The target is a rhodanese-like domain-containing protein from Nitrososphaerota.

Target sequence: MVKTINADELKKNRKNYVLIDVREQEELLGGNIRDSIHLPLGQLIRKARKTEKEEFGPEERHHLFLVLTKQVDVKKSLGKKICMYCSFGYRGSIAADELVKSGIKADIVNLEGGFAAWENHNGNSGTKTY

Starting nanobody, numbered sequentially along the chain: QVQLQESGGGLVQAGGSLRLSCTASGRTSSLKTMGWFRQAPGKEREFVATVIWRGGITDYADSVKGRFTISRDNAKNTVYLQMNSLKPEDTAVYYCAADPALSGSREEDYDYWGQGTQVTVSS

None of these binders has been made or tested; all structures and binding effects are computed predictions.

## Step 1: L102I

Our model estimates that L102I diminishes binding. In the parent, L102 in CDR3 rests against target H63 and forms a backbone hydrogen bond with it. The variant cannot be placed reliably, so it is only an inference that isoleucine's branching near the backbone fits poorly here. The starting design remains the parent.

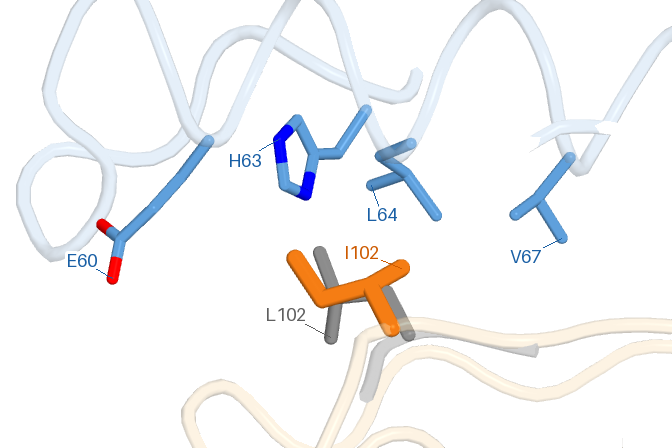
L102I, with the old side chain in gray, the new one in orange, and target E60, H63, L64 and V67 in blue. The close-ups each come from a single predicted structure, whose polar contacts are dashed; the text counts only contacts that most of the models share.

## Step 2: G55A+L102Y

The predicted verdict on G55A+L102Y is that it destabilizes binding. The parent's G55, in CDR2, only grazes target K53 and E55, while L102 lies against target H63. The pair yields no dependable structure, and this step cannot apportion blame between the mutations. The parent stays.

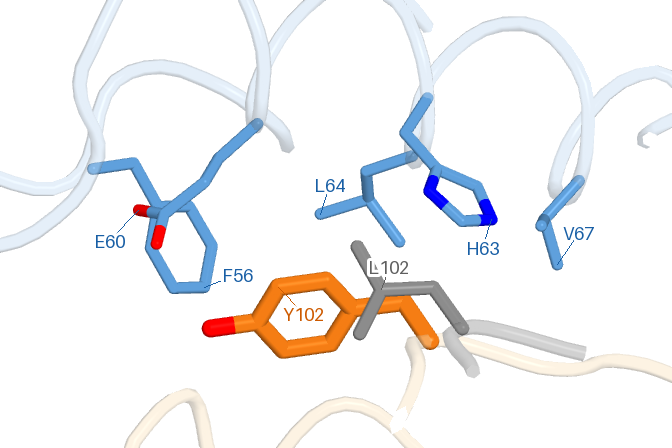
L102Y beside target F56, E60, H63, L64 and V67.

## Step 3: L102Y+S105V

L102Y+S105V is modelled as roughly affinity-neutral. Y102 keeps the contacts with target H63 and covers more of that helix, lying against E60 and L64 and hydrogen bonding to E60. V105 touches target K70, as serine does. Elsewhere, binder I57 leaves target L64 and binder T58 loses its backbone hydrogen bond to target K50, which may offset the gains. The pair is not adopted.

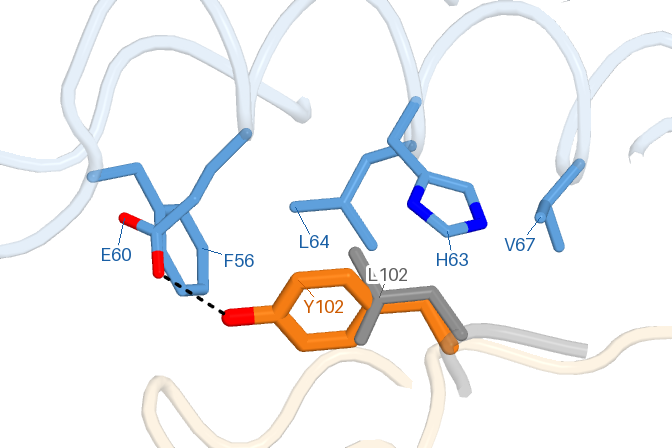
L102Y among target F56, E60, H63, L64 and V67.

## Step 4: L102I+D109R

Once L102I+D109R is introduced, the computed interaction weakens. Binder D109, in CDR3, sits at the edge of contact with target K75, so arginine could bring like charges together. No trustworthy pose confirms this, and L102I is already unfavorable alone, leaving the effect of D109R unknown. Both are dropped.

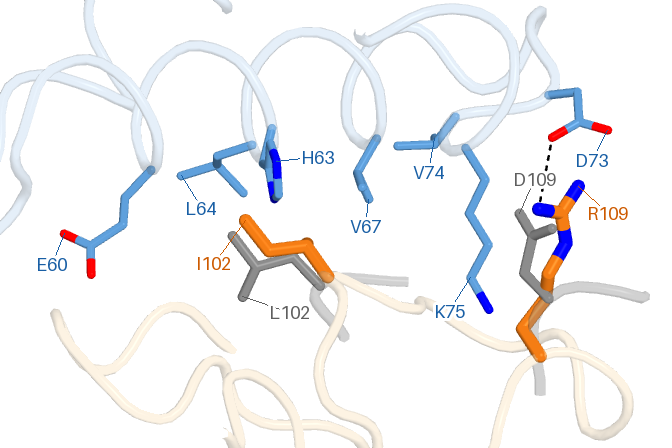
L102I+D109R with target E60, H63, L64, V67 and D73 to K75.

## Step 5: G55A

G55A alone is predicted to render the binder less potent at binding the target. The parent's faint contacts from G55 to target K53 and E55 do not explain the loss, and the variant's binding geometry is uncertain. The parent is unchanged.

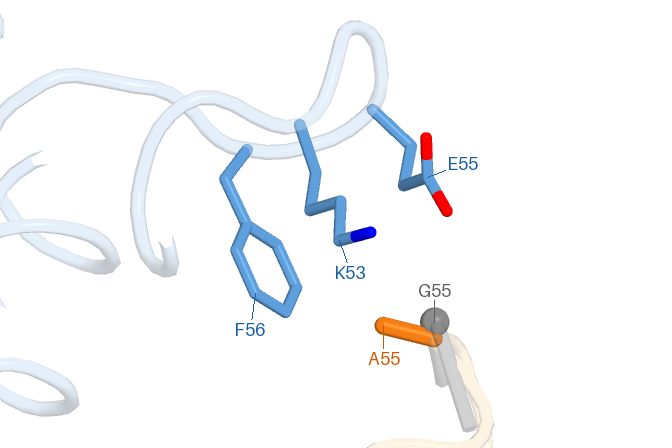
G55A near target K53, E55 and F56.

## Step 6: D59L+A101T+L102Y

The expected effect of D59L+A101T+L102Y is stronger binding. L59 stays against target K70 but gives up aspartate's salt bridge, and binder D62 pairs with that lysine instead. T101 brushes target H63 and K75, where alanine has no steady contact. Y102 again spans target E60, H63 and L64 with its hydrogen bonds.

The I57 and T58 contacts lost in step 3 are lost here too, as is that of binder S105 with target K70. The broad tyrosine contact plausibly helps, but no mutation is isolated. All three enter the new parent.

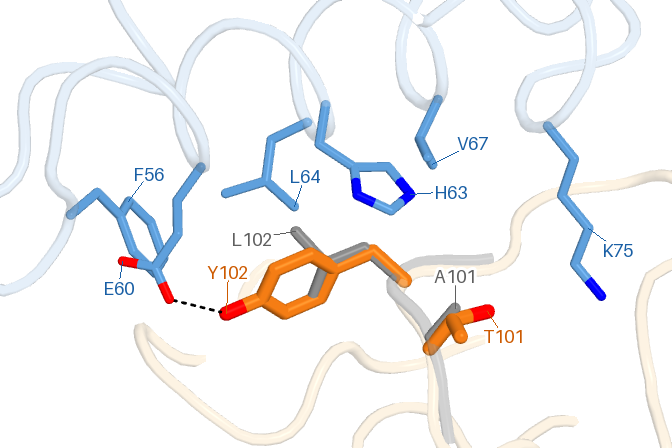
A101T+L102Y with target F56, E60, H63, L64, V67 and K75.

## Step 7: S105V+R106G

Our model estimates that S105V+R106G boosts binding. V105 settles against target K70, which the parent's serine only skims. G106 surrenders arginine's packing and salt bridge with target D73, and only lightly meets Q71 and V72.

Binder D109 now lies against target D73 and hydrogen bonds to the V74 backbone, while binder I57 regains target L64. Removing the long arginine may let CDR3 sit closer, though valine's nonpolar contact could also contribute. Both mutations are carried forward.

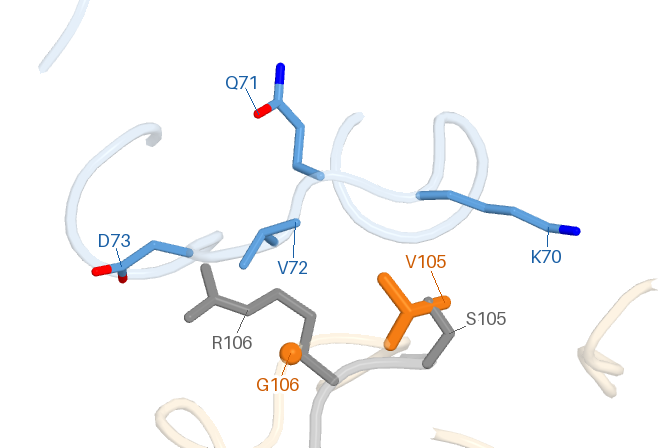
S105V+R106G along target K70, Q71, V72 and D73.

## Step 8: S103A

For S103A, the computed verdict is that binding is stabilized. Serine and alanine both make only marginal contact with target V67. The gains appear elsewhere: binder K32, in CDR1, forms a salt bridge with target E60, and binder D109 comes to rest on target K75. Losing a hydroxyl beside a nonpolar residue may help the loop seat itself, although the local contacts do not show this. A103 joins the parent.

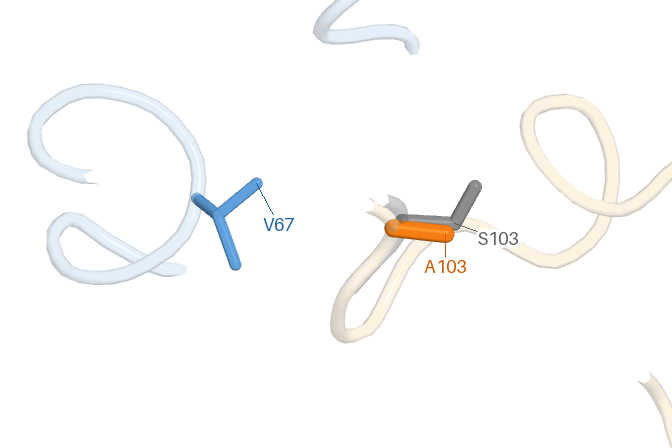
S103A next to target V67.

## Step 9: G55A

On the current parent, G55A is predicted to be affinity-enhancing. G55 makes a backbone hydrogen bond to target E55, whereas A55 makes one to K53 and nestles against F56 and L64. Binder I57 trades target F56 for L68, and binder R54 loses its contacts with target E55.

The same mutation is unfavorable in step 5. The intervening changes may position CDR2 so that a methyl group can reach the hydrophobic patch, which suggests retesting rejected mutations once an interface shifts. This variant becomes the parent.

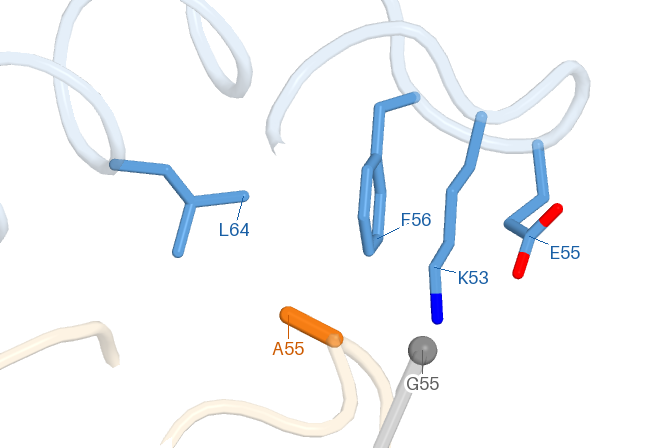
G55A with target K53, E55, F56 and L64.

## Step 10: G104D

Once G104D is introduced, the modelled interaction weakens sharply. Binder G104 lies just within reach of target V67, and the variant has no reliable bound structure. Aspartate may crowd a charge against a nonpolar surface, or the loop may need glycine's backbone freedom. G104 stays.

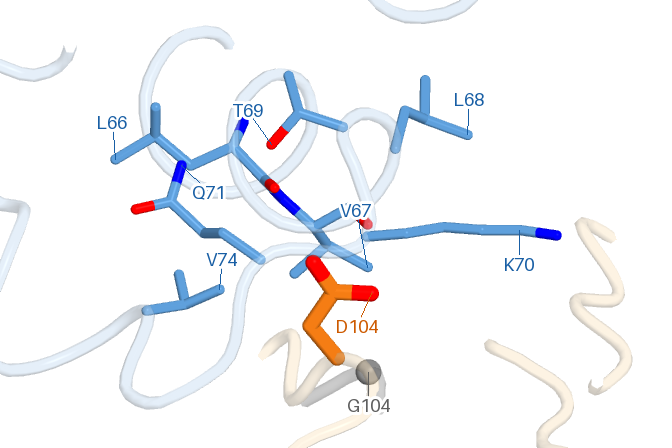
G104D laid onto the parent's pose, with target L66 to Q71 and V74.

## Step 11: K32R+L59T+Y102L

K32R+L59T+Y102L renders the binder far less potent in predicted binding. In the parent, K32 and Y102 both engage target E60, while L59 only skirts target V67, L68 and K70. The variant's contacts cannot be assigned with confidence. Leucine cannot supply tyrosine's side-chain hydrogen bond, but any of the three mutations could contribute to the loss. None is kept.

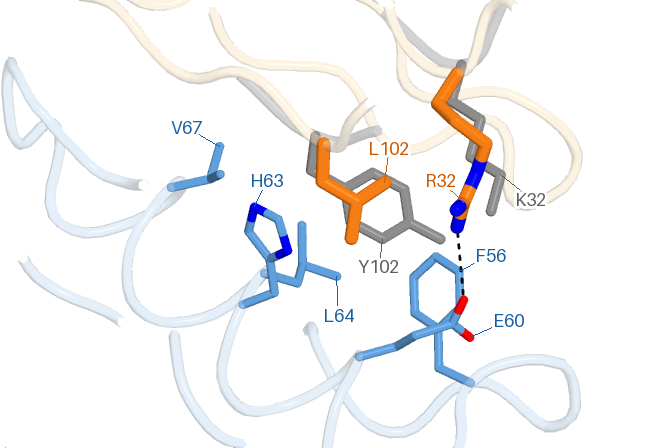
K32R+Y102L with target F56, E60, H63, L64 and V67.

## Step 12: I52S

The expected effect of I52S is much weaker binding. I52, in CDR2, presses against target L64, a residue also contacted by binder A55 and Y102. No convincing pose emerges for the variant, but a small polar serine would presumably leave a gap in this hydrophobic cluster. The parent keeps I52.

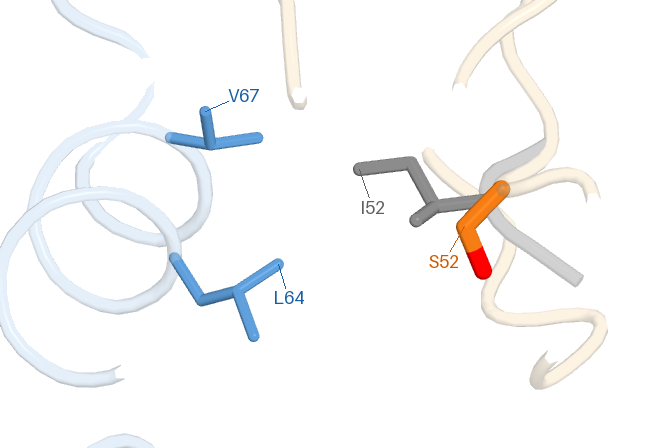
I52S laid onto the parent's pose, beside target L64 and V67.

## Step 13: D109W

Our model estimates that D109W greatly diminishes binding. Binder D109 fits along target D73, V74 and K75, hydrogen bonding to the backbone of the latter two. The variant's placement is unresolved; tryptophan is probably too bulky and cannot accept hydrogen bonds as a carboxylate does. D109 is retained.

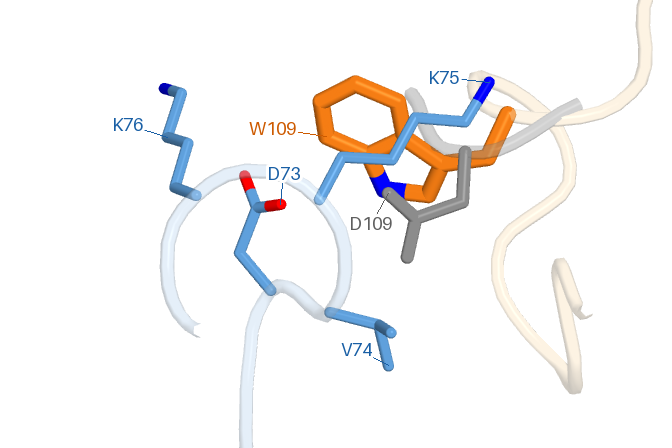
D109W with target D73, V74, K75 and K76.

## Step 14: G106S

The predicted verdict on G106S is that it destabilizes binding. Glycine hardly contacts target V72 and D73, whereas serine hydrogen bonds to the D73 backbone. Binder L59 also gains target V67, and binder D62 forms a salt bridge with target K70. However, binder D109 loses its packing against target K75, so a side chain at 106 may cost more by disturbing D109 than it adds. The parent stands.

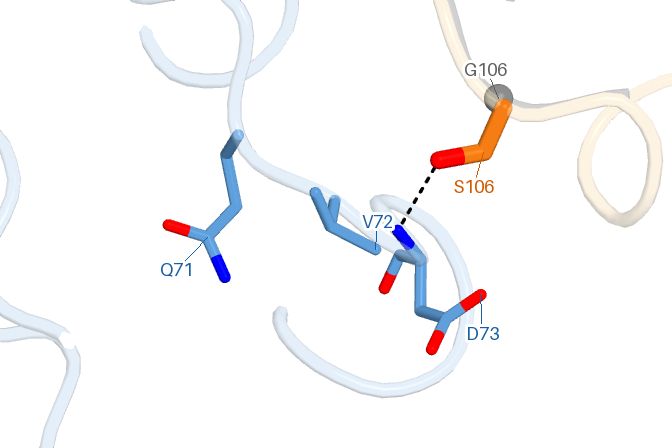
G106S beside target Q71, V72 and D73.

## Step 15: Y102L+G106Y

Y102L+G106Y is modelled as strongly affinity-reducing. L102 holds on to target H63 and L64 but loses E60. Y106 spreads over target Q71 to D73 and hydrogen bonds to the Q71 backbone. In CDR2, I52 and A55 both leave target L64, and I57 moves from target L68 to L64. The added loop contacts apparently cannot repay these losses, though the two mutations are not separated. Neither is kept.

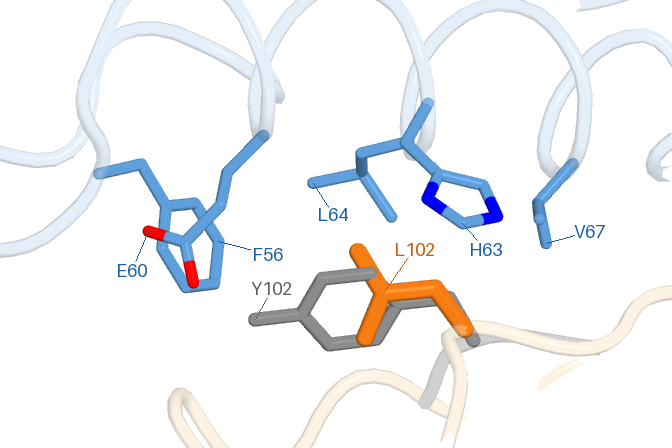
Y102L among target F56, E60, H63, L64 and V67.

## Step 16: Y102N

Once Y102N is introduced, the computed interaction weakens greatly. Asparagine preserves the hydrogen bonds to target E60 and H63 and still touches H63 and L64, and binder T101 gains contact with target H63. The packing against E60 disappears, however. This suggests that tyrosine's value lies largely in its broad aromatic surface, which hydrogen bonds alone do not replace. Y102 stays.

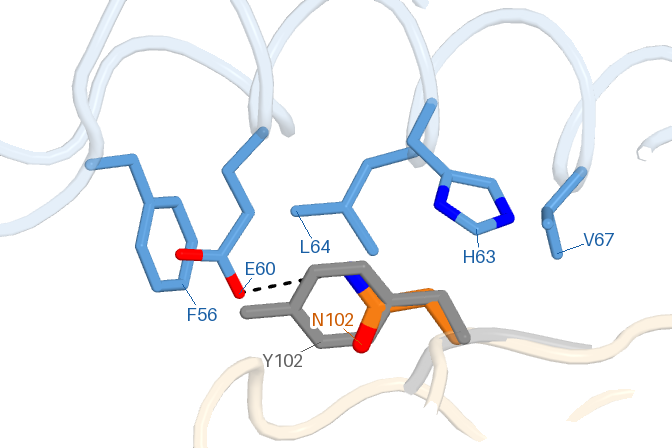
Y102N among target F56, E60, H63, L64 and V67.

## The resulting design and the target's preferences

The best design is the parent from step 9, G55A+D59L+A101T+L102Y+S103A+S105V+R106G, which is predicted to bind far better than the start.

Final sequence: QVQLQESGGGLVQAGGSLRLSCTASGRTSSLKTMGWFRQAPGKEREFVATVIWRAGITLYADSVKGRFTISRDNAKNTVYLQMNSLKPEDTAVYYCAADPTYAGVGEEDYDYWGQGTQVTVSS

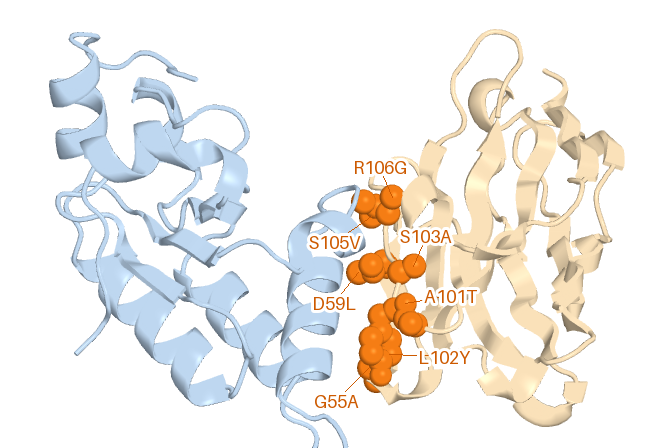
The final complex, with the target in pale blue, the binder in pale orange and side chains that differ from the start as orange spheres.

The predictions favor a binder that covers the target's hydrophobic patch at F56, L64 and L68 with nonpolar CDR2 side chains: isoleucines at 52 and 57 and, in the later background, alanine at 55. Position 102 is best served by tyrosine, whose ring lies across target E60, H63 and L64, with binder K32 and R54 supplying positive charge to target E60. Near target K75 they favor acidic residues, with binder D109 bonding to the target backbone and binder D99 and D111 forming salt bridges to the lysine.

Between these anchors, the predictions favor a compact CDR3: alanine at 103, glycines at 104 and 106, and valine at 105 against target K70 and V72. The individual value of binder L59 and T101 remains unknown. They argue against small polar residues at 52 or 102, isoleucine at 102, aspartate at 104, tryptophan at 109, and adding even a serine side chain at 106.